Mutating a nanobody against the bacterial toxin RelE

The chemical problem at this site on the addiction module toxin RelE was to match a mixed surface made largely of loops. An aromatic ring and a few greasy side chains lay among carboxylates, amides and backbone groups. A binder had to cover the nonpolar parts while offering partners to any polar atoms it took away from water. All structures and binding outcomes here were computed, and none was measured.

RelE sequence: MSFKIIPTGHFKDQVRSLMRKYPRIRQDLRELDRILRENPYAGVSLGQHAHKLRLGSADMARGKRGGYRVITYVNDGAGKIRLLTIYAKPRKADISDAEIKYILEKEGML

Starting nanobody (VHH): DVQLQESGGGLVQAGGSLRLSCAASGSITSMQAVGWWRQAPGKEREFVARILQNGDIALADSVKGRFTISIDSAENTLALQMNRLKPEDTAVYYCFAAYRKMYWGQGTQVTVSS

Here is the predicted structure of the unmutated complex.
Amino acid sequence: MSFKIIPTGHFKDQVRSLMRKYPRIRQDLRELDRILRENPYAGVSLGQHAHKLRLGSADMARGKRGGYRVITYVNDGAGKIRLLTIYAKPRKADISDAEIKYILEKEGML
Amino acid sequence: DVQLQESGGGLVQAGGSLRLSCAASGSITSMQAVGWWRQAPGKEREFVARILQNGDIALADSVKGRFTISIDSAENTLALQMNRLKPEDTAVYYCFAAYRKMYWGQGTQVTVSS
């Protein structure tokens, strides 16, 4: 069984922004694809079908404090995982429910 | 690795009920998600229901109001109560658990006669 993994426009914009500082992010995104194909529910549930997962970065120091955070939205019935956003830790505080809702509204998913 | 074993499948008349169980070798309450998918003959597998570690439940639209998913933490089992069964519910039902990766049971046949 496999879910389709679909980046949102917002996610793509964030990747382009991060690429200026972290040019190997495309390599890291291939690992994200592998993780989610093995487990659509990877990470910690944020409620409302959203999950936050940690993704290692080839460009950042290894360890729990580095890397990216990826927000996913799992549509179980449609067999789809939406990639909502990505951000570099420590450059961003944790994501809020309001931010997740904003992204979903902007993408036409509410 | 998580081992999963389904039970409770069988033949039932339309309008009837069945209760499926899934026993797991690891603690069900520690899984990121546990749930059920099904596959009818000649069709792709489809989502039925799941419970997340935080207790959030989702059901497919086709089974809402008829099916209930639950965990018995004392017995370490996942259950699917299926009421008002229809011939369209005929399928092999697969239990799954997500913990680092997805684990699947071997499936149990449910057949609903008209």
């Amino acid at each position: 069984m496999s879910f389709k993994i679909i980046p949102t426009g917002h996610f793509k914009d964030q990747v382009r922004s991060l690429m200026r500082k972290y040019p190997r992010i495309r390599q890291d995104l291939r690992e994200l694809d592998r993780i989610l194909r093995e487990n659509p529910y990877a990470g910690v549930s944020l409620g409302q079908h959203a999950h936050k997962l940690r993704l290692g970065s080839a460009d950042m120091a290894r360890g729990k404090r580095g890397g990216y955070r990826v927000i996913t939205y799992v549509n179980d019935g449609a067999g789809k995982i939406r990639l909502l956003t990505i951000y570099a830790k420590p450059r961003k505080a944790d994501i809020s429910d309001a931010e997740i809702k904003y992204i979903l509204e902007k993408e036409g998913m509410l | 690795d998580v081992q999963l074993q389904e039970s409770g499948g069988g033949l039932v008349q339309a309008g009837g009920s069945l209760r499926l169980s899934c026993a797991a070798s690891g603690s069900i309450t520690s899984m990121q998600a546990v749930g059920w998918w099904r596959q009818a003959p000649g069709k792709e597998r489809e989502f039925v229901a799941r419970i997340l570690q935080n207790g959030d439940i989702a059901l497919a639209d086709s089974v809402k109001g008829r099916f209930t998913i639950s965990i018995d933490s004392a017995e370490n089992t996942l259950a699917l109560q299926m009421n008002r069964l229809k011939p369209e519910d005929t399928a092999v039902y697969y239990c799954f658990a997500a913990y680092r990766k997805m684990y699947w049971g071997q499936g149990t046949q449910v057949t609903v006669s008209s």

Residues are numbered sequentially along each chain, not by an antibody scheme. In the starting model, binder A33, R50, L52, F96, A98 and M102 surrounded target Y41. Binder R50 also formed a salt bridge with target D76, and framework residues covered target M1, F3 and G77. Each design was made from, and compared with, the best one so far, called the template.

Design 1. R50H/A98Q was likely a large setback for predicted binding. No reliable pose emerged, so only the old contacts could be read. In CDR2, R50 had lain against target Y41 and paired with target D76, while A98 in CDR3 had also touched Y41. Histidine is shorter than arginine and mostly uncharged, and glutamine needs much more room than alanine. Either change could have been responsible.

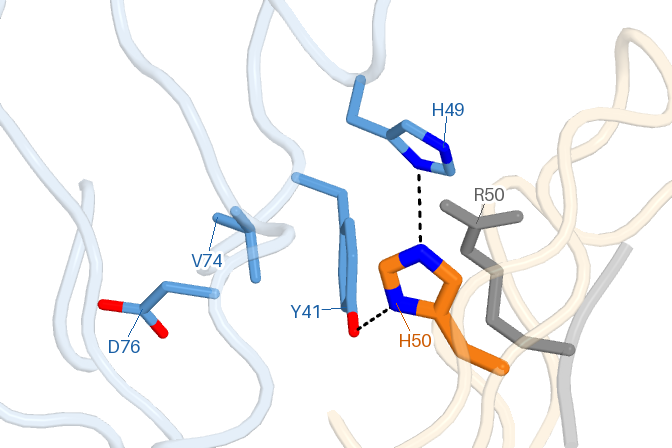
R50H near target Y41, H49, V74 and D76, with the old side chain in gray, the new one in orange and target residues in blue. In every panel, a dashed line is a polar contact in that particular model; the discussion ignores those that don't recur across predictions.

Design 2. The predicted affinity conferred by R50L trailed that of the template by a wide margin. Again the complex could not be modelled with confidence, this time after a single mutation. Leucine can rest against a tyrosine but offers a carboxylate neither charge nor hydrogen bonds. I inferred that nonpolar bulk could not replace the reach and polar head that arginine presented to target D76.

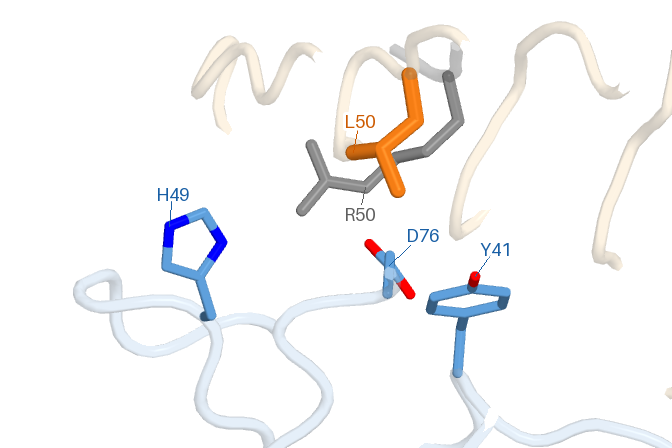
R50L beside target Y41, H49 and D76.

Design 3. Predicted binding after A98L/Y99H was, tentatively, much reduced. There was no trustworthy pose to inspect. Of these CDR3 residues, A98 had sat against target Y41, whereas Y99 had only grazed target N39. Crowding of Y41 by the larger leucine was a plausible cause, though the histidine's share was unknown.

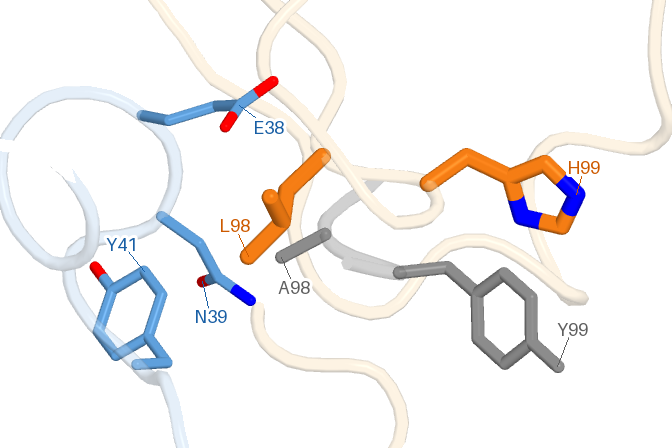
A98L/Y99H with target E38, N39 and Y41.

Design 4. I'd call K101R neutral for predicted binding. Both lysine and arginine at this CDR3 position rested against target E38. Each is long, flexible and positive, which probably made them interchangeable beside an acidic residue. The template kept K101.

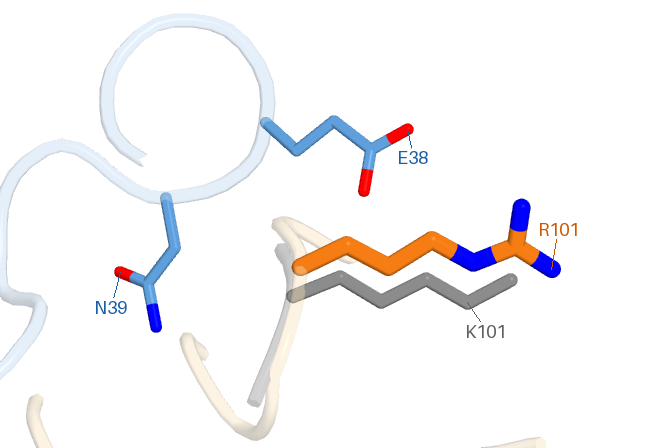
K101R next to target E38 and N39.

Design 5. The modelled effect of L52Q/K101R on binding, judged against the template, was a reduction. L52 in CDR2 had packed against target Y41 and H51. Glutamine traded that packing for a hydrogen bond to H51, while R101 now only brushed target E38 and N39. Since K101R alone had been neutral, L52Q was the likelier cause. The longer side chain may have fitted less well, despite its new hydrogen bond.

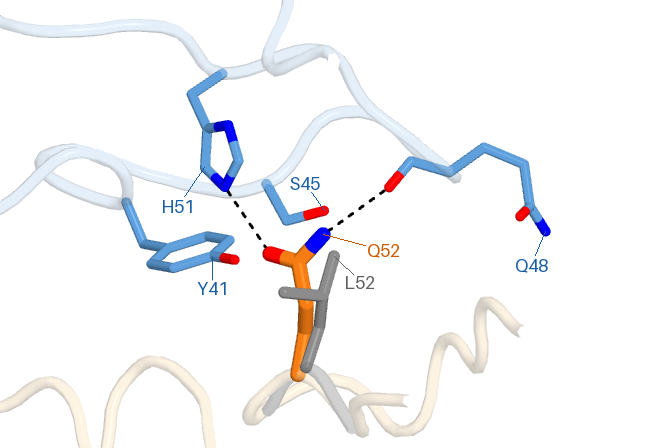
L52Q among target Y41, S45, Q48 and H51.

Design 6. A33M was likely a major setback for modelled binding. Methionine at this CDR1 position touched target Y41 just as alanine had, so the contacts did not explain the loss. My inference was that the space beside the ring suited a methyl group and held a longer side chain only with strain.

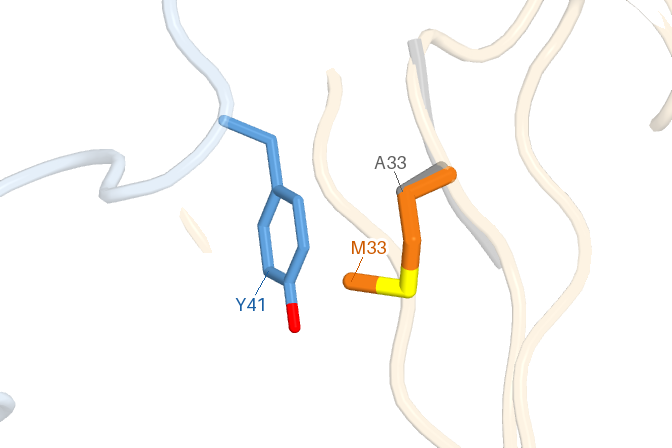
A33M against target Y41.

Design 7. The computed affinity conferred by Q32Y/A58S fell far short of the template's. No dependable pose was found. Q32 in CDR1 had made hydrogen bonds to target N39 and the backbone of target G43, while A58 in CDR2 had scarcely reached target D76. A bulky, rigid tyrosine would struggle to reproduce the amide's bonds, which made it my suspect, but neither mutation was tested alone.

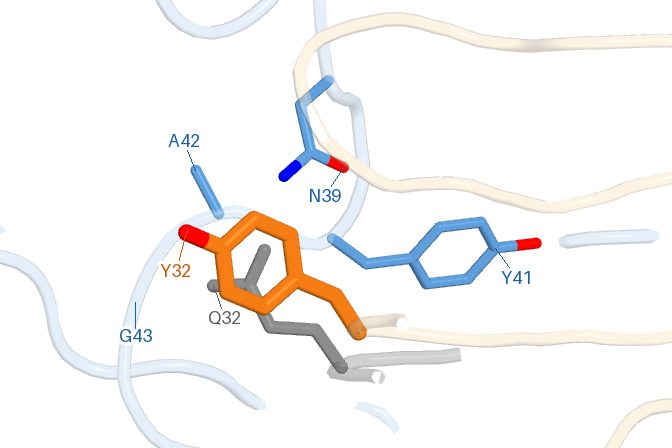
Q32Y near target N39, Y41, A42 and G43.

Design 8. Predicted binding after Q32N was tentatively improved. Asparagine kept the hydrogen bond to target N39, gave up the one to target G43, and gained packing against target Y41. Removing one methylene apparently let the same amide chemistry sit more snugly by the ring, with less flexibility to lose on binding. This design became the template.

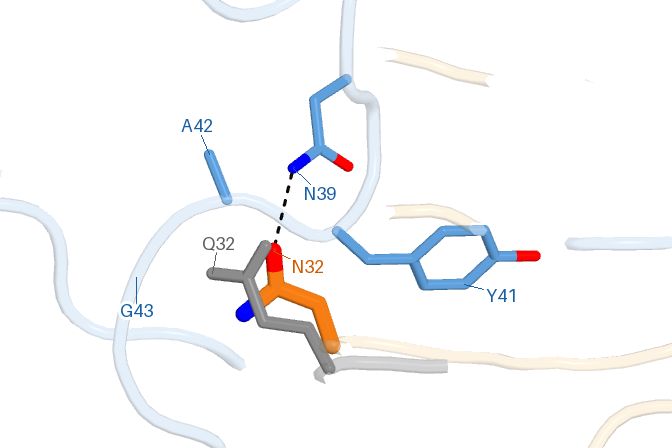
Q32N with target N39, Y41, A42 and G43.

Design 9. I'd call L52W/A98T a heavy loser for predicted binding. The model gave no convincing placement of the binder. Both L52 and A98 had touched target Y41, and both replacements added bulk, an indole in one case and a branched side chain in the other. Overfilling the space around the ring seemed likely, although I could not divide the blame.

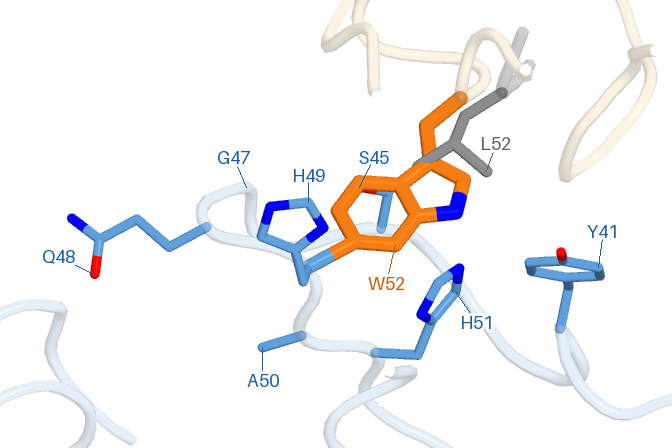
L52W beside target Y41, S45, Q48, H49 and H51.

Design 10. Judged against the template, the computed effect of I57L/A58Q on binding was a reduction. Neither isoleucine nor leucine at CDR2 position 57 made a lasting target contact. Q58 went beyond alanine's faint touch on target D76, packing against target H49 and hydrogen bonding to it. These added contacts did not account for the decline. The cost of stripping water from the amide, or a disturbance of CDR2 by L57, might have outweighed them.

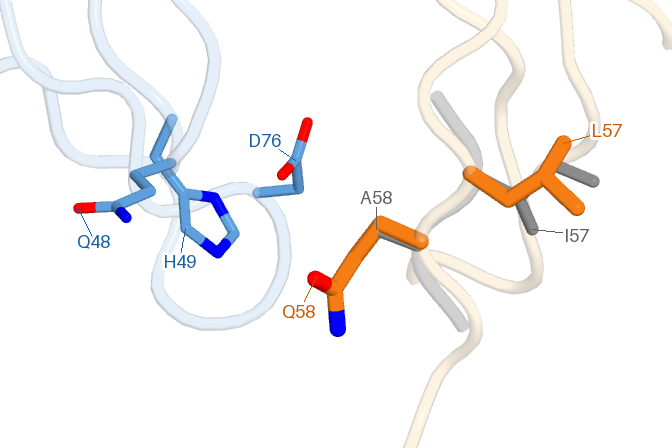
I57L/A58Q near target Q48, H49 and D76.

Design 11. R50K/D56S was likely a severe setback for predicted binding. Lysine preserved the salt bridge and packing with target D76 and also touched target Y41. In the same CDR2 loop, S56 lost the aspartate's marginal contacts with target S45, G47 and Q48. Elsewhere, binder F47 came off target G77 and binder L52 off Y41. Keeping the salt bridge was thus not enough for this pair. Arginine's flat guanidinium may have helped seat its neighbors, but D56S could also have contributed.

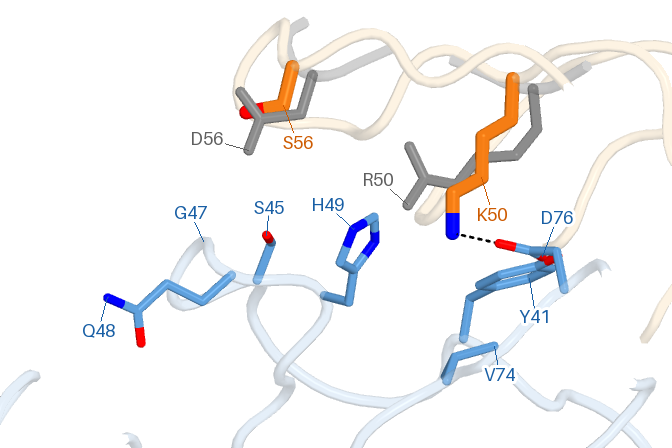
R50K/D56S with target Y41, S45, G47, Q48 and D76.

Design 12. The predicted affinity conferred by R100T roughly equalled that of the template. R100 in CDR3 had only skimmed target E38 and N39, and threonine still skimmed E38. The charge at this peripheral position seemed to matter little. The mutation was not kept.

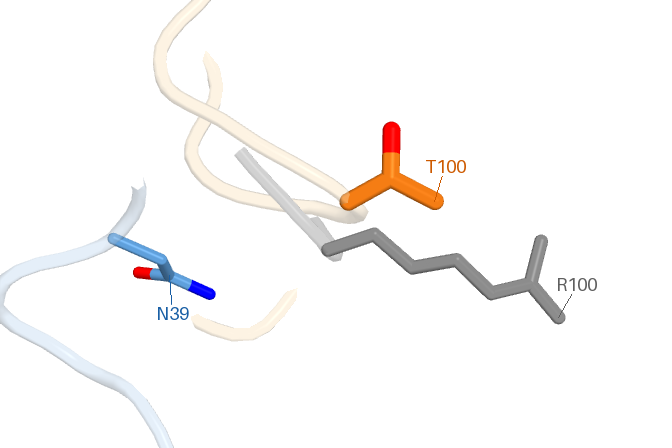
R100T near target N39.

Design 13. Predicted binding after D56T was tentatively unchanged. Threonine packed against target Q48, where aspartate had made only glancing contact with target S45, G47 and Q48. This small gain at the rim apparently brought no net benefit, and the template retained D56.

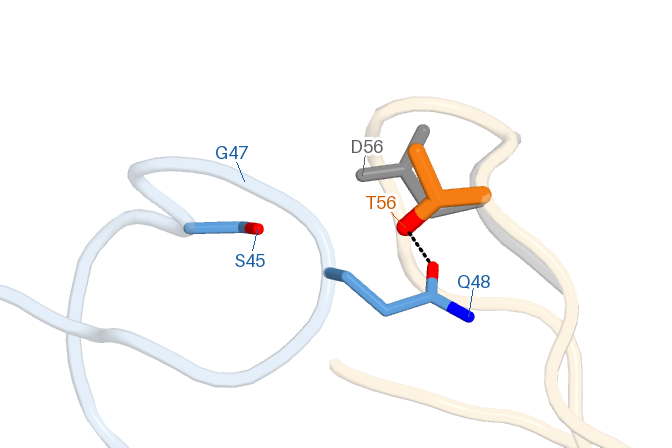
D56T beside target S45, G47 and Q48.

Design 14. I'd call A58L/F96M a winner for predicted binding. Leucine packed against target H49 and D76, filling space that alanine had left open. In CDR3, M96 kept only a trace of phenylalanine's contact with target Y41. Binder M102 exchanged Y41 for target F3, binder W37 left F3, and binder R50 kept its salt bridge to D76 but no longer packed against it. The leucine's added surface was an attractive explanation, yet the smaller M96 might equally have let the interface settle. Both mutations entered the template.

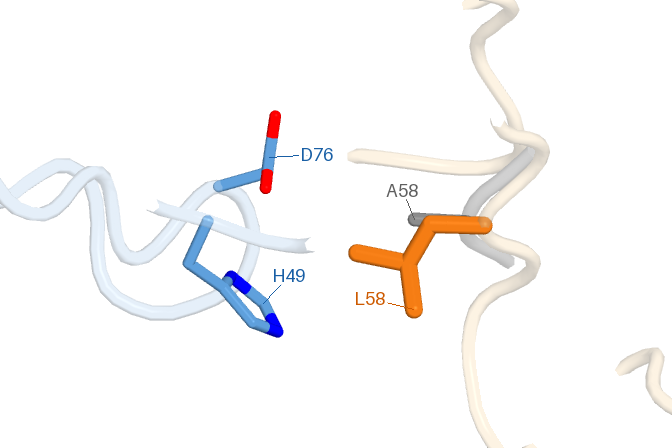
A58L against target H49 and D76.

Design 15. The modelled effect of R50Q/L58P on binding, relative to the template, was a steep reduction. No credible pose remained. R50 had supplied the salt bridge to target D76, and L58 had covered target H49 and D76. Glutamine cannot form that bridge, and proline both shortens the side chain and constrains the backbone. The result agreed with the other substitutions of R50, though either mutation might have sufficed.

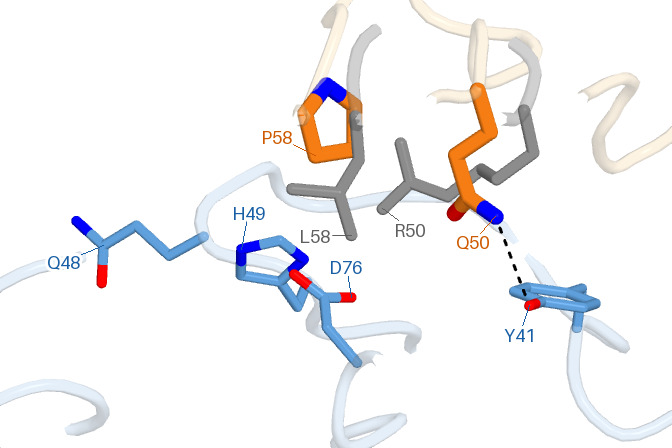
R50Q/L58P with target Y41, Q48, H49 and D76.

Design 16. D56T, made this time alongside L58 and M96, was likely an improvement in predicted binding. Threonine itself only grazed target G47 and Q48, and the larger changes were among its neighbors. Binder R50 gained a hydrogen bond to Q48 and packed against target D76 again. Binder N54 swapped its hydrogen bond to target S45 for packing, and binder L58 left target H49. I inferred that threonine helped CDR2 settle against the target loop in a way that depended on the surrounding residues, given its neutral result in design 13. T56 was carried forward.

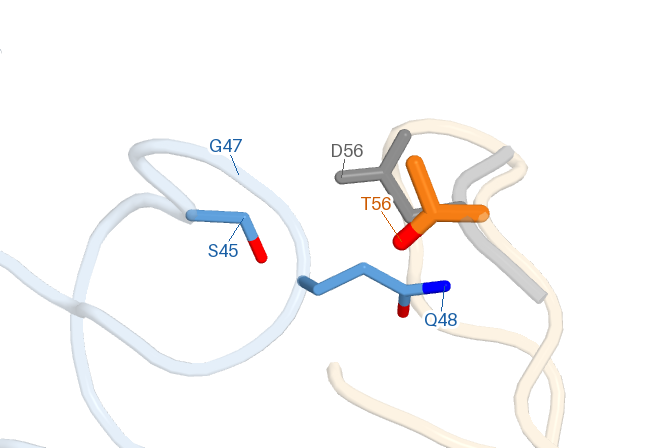
D56T near target S45, G47 and Q48.

Design 17. The computed affinity conferred by I57N about matched that of the template. Both residues hydrogen bonded to target Q48 through their own backbone, which probably explained why the side chain mattered little. Binder L58 lost its packing on target D76 at no evident cost. I57 stayed.

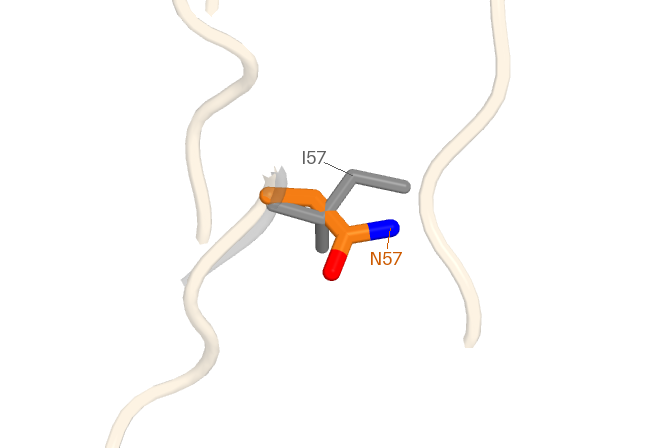
I57N, with no target residue close enough to be drawn.

Design 18. Predicted binding after N54T/M102F was, tentatively, sharply reduced. N54 in CDR2 had packed on target S45 and bonded to the backbone of target G47, but threonine held no stable contact. M102 in CDR3 had covered target F3 and P40 and shared a backbone hydrogen bond with target E38. In a shifted pose, F102 instead touched target F3, Y41, V74, G77 and G79. Binder W37 moved from target M1 to D76, binder F47 reached target H49, and binder N32 lost Y41 and its hydrogen bond to target N39, which it now merely packed against. The rigid ring may have displaced the binder, or the loss of N54 may have let it slide.

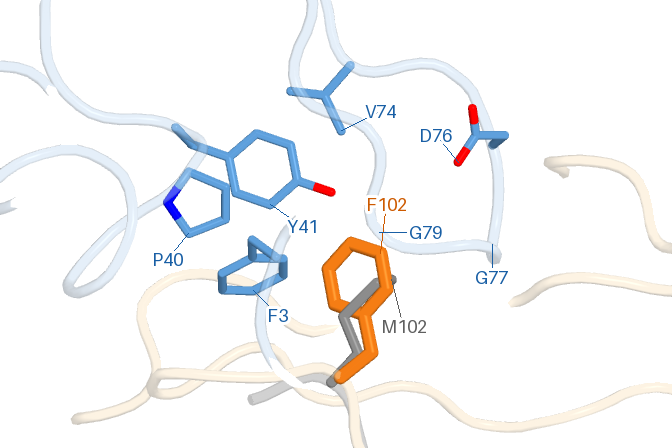
M102F, with the old binder laid onto the new pose, among target F3, P40, Y41, V74, G77 and G79.

Design 19. I'd call L52N neutral for predicted binding. Leucine's packing against target Y41, Q48 and H51 gave way to hydrogen bonds with the backbone of target G47 and Q48. Binder N32, W37 and R50 gained contacts with target G43, F3 and Y41, respectively. Meanwhile binder F47 left target G77, and binder R50 and N54 lost hydrogen bonds to Q48 and G47. The exchanges seemed to cancel. Asparagine is close to leucine in shape, so fit may have mattered more here than polarity. The template kept L52.

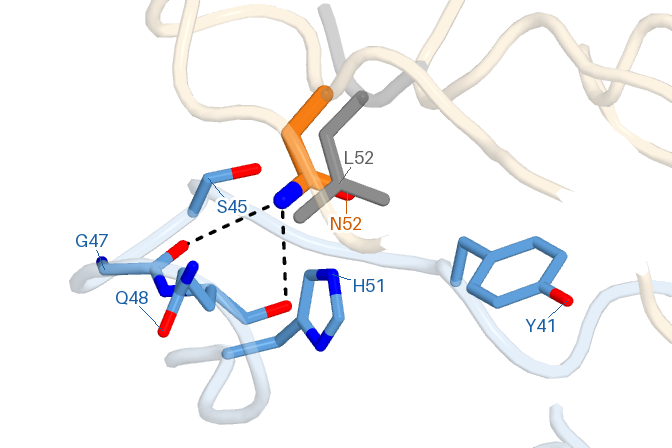
L52N among target Y41, S45, G47, Q48 and H51.

The best design overall was design 16, carrying Q32N/D56T/A58L/F96M. Its interface was modelled with confidence, and its predicted binding was far better than that of the starting nanobody.

Final sequence: DVQLQESGGGLVQAGGSLRLSCAASGSITSMNAVGWWRQAPGKEREFVARILQNGTILLADSVKGRFTISIDSAENTLALQMNRLKPEDTAVYYCMAAYRKMYWGQGTQVTVSS

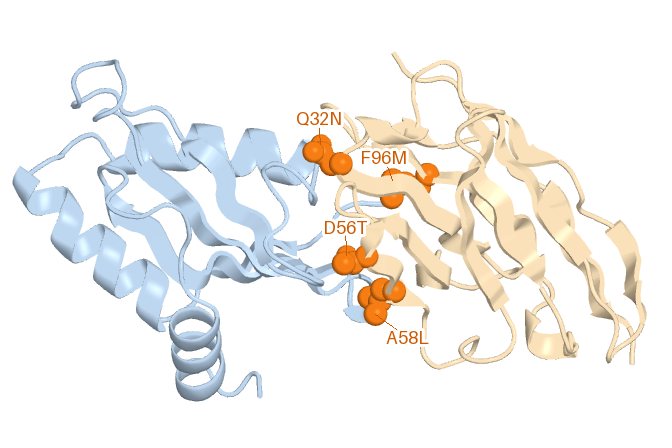
The whole final complex, with the target in pale blue, the binder in pale orange and side chains that differ from the start as orange spheres.

The predictions favored a close, uncrowded fit around target Y41. That meant a short amide at binder position 32 that also bonded to target N39, alanine at 33 and probably at 98, and a leucine-sized residue at 52. They favored arginine at binder position 50, where it paired with target D76 and bonded to target Q48. Every design that replaced it fared far worse, although only leucine was tested alone.

Around this core, the models favored keeping binder N54 by target S45 and G47, and flexible M102 over target F3 and P40 with its backbone bond to target E38. Binder L58 and M96 helped as a pair, and T56 helped once they were present. Framework W37 and F47, never mutated, covered target M1, D76 and G77. Binder positions 57 and 100 tolerated a smaller polar residue, and 101 accepted either lysine or arginine. The predictions argued against adding bulk beside target Y41, giving up binder R50, or accepting a mutation merely because it made a new hydrogen bond.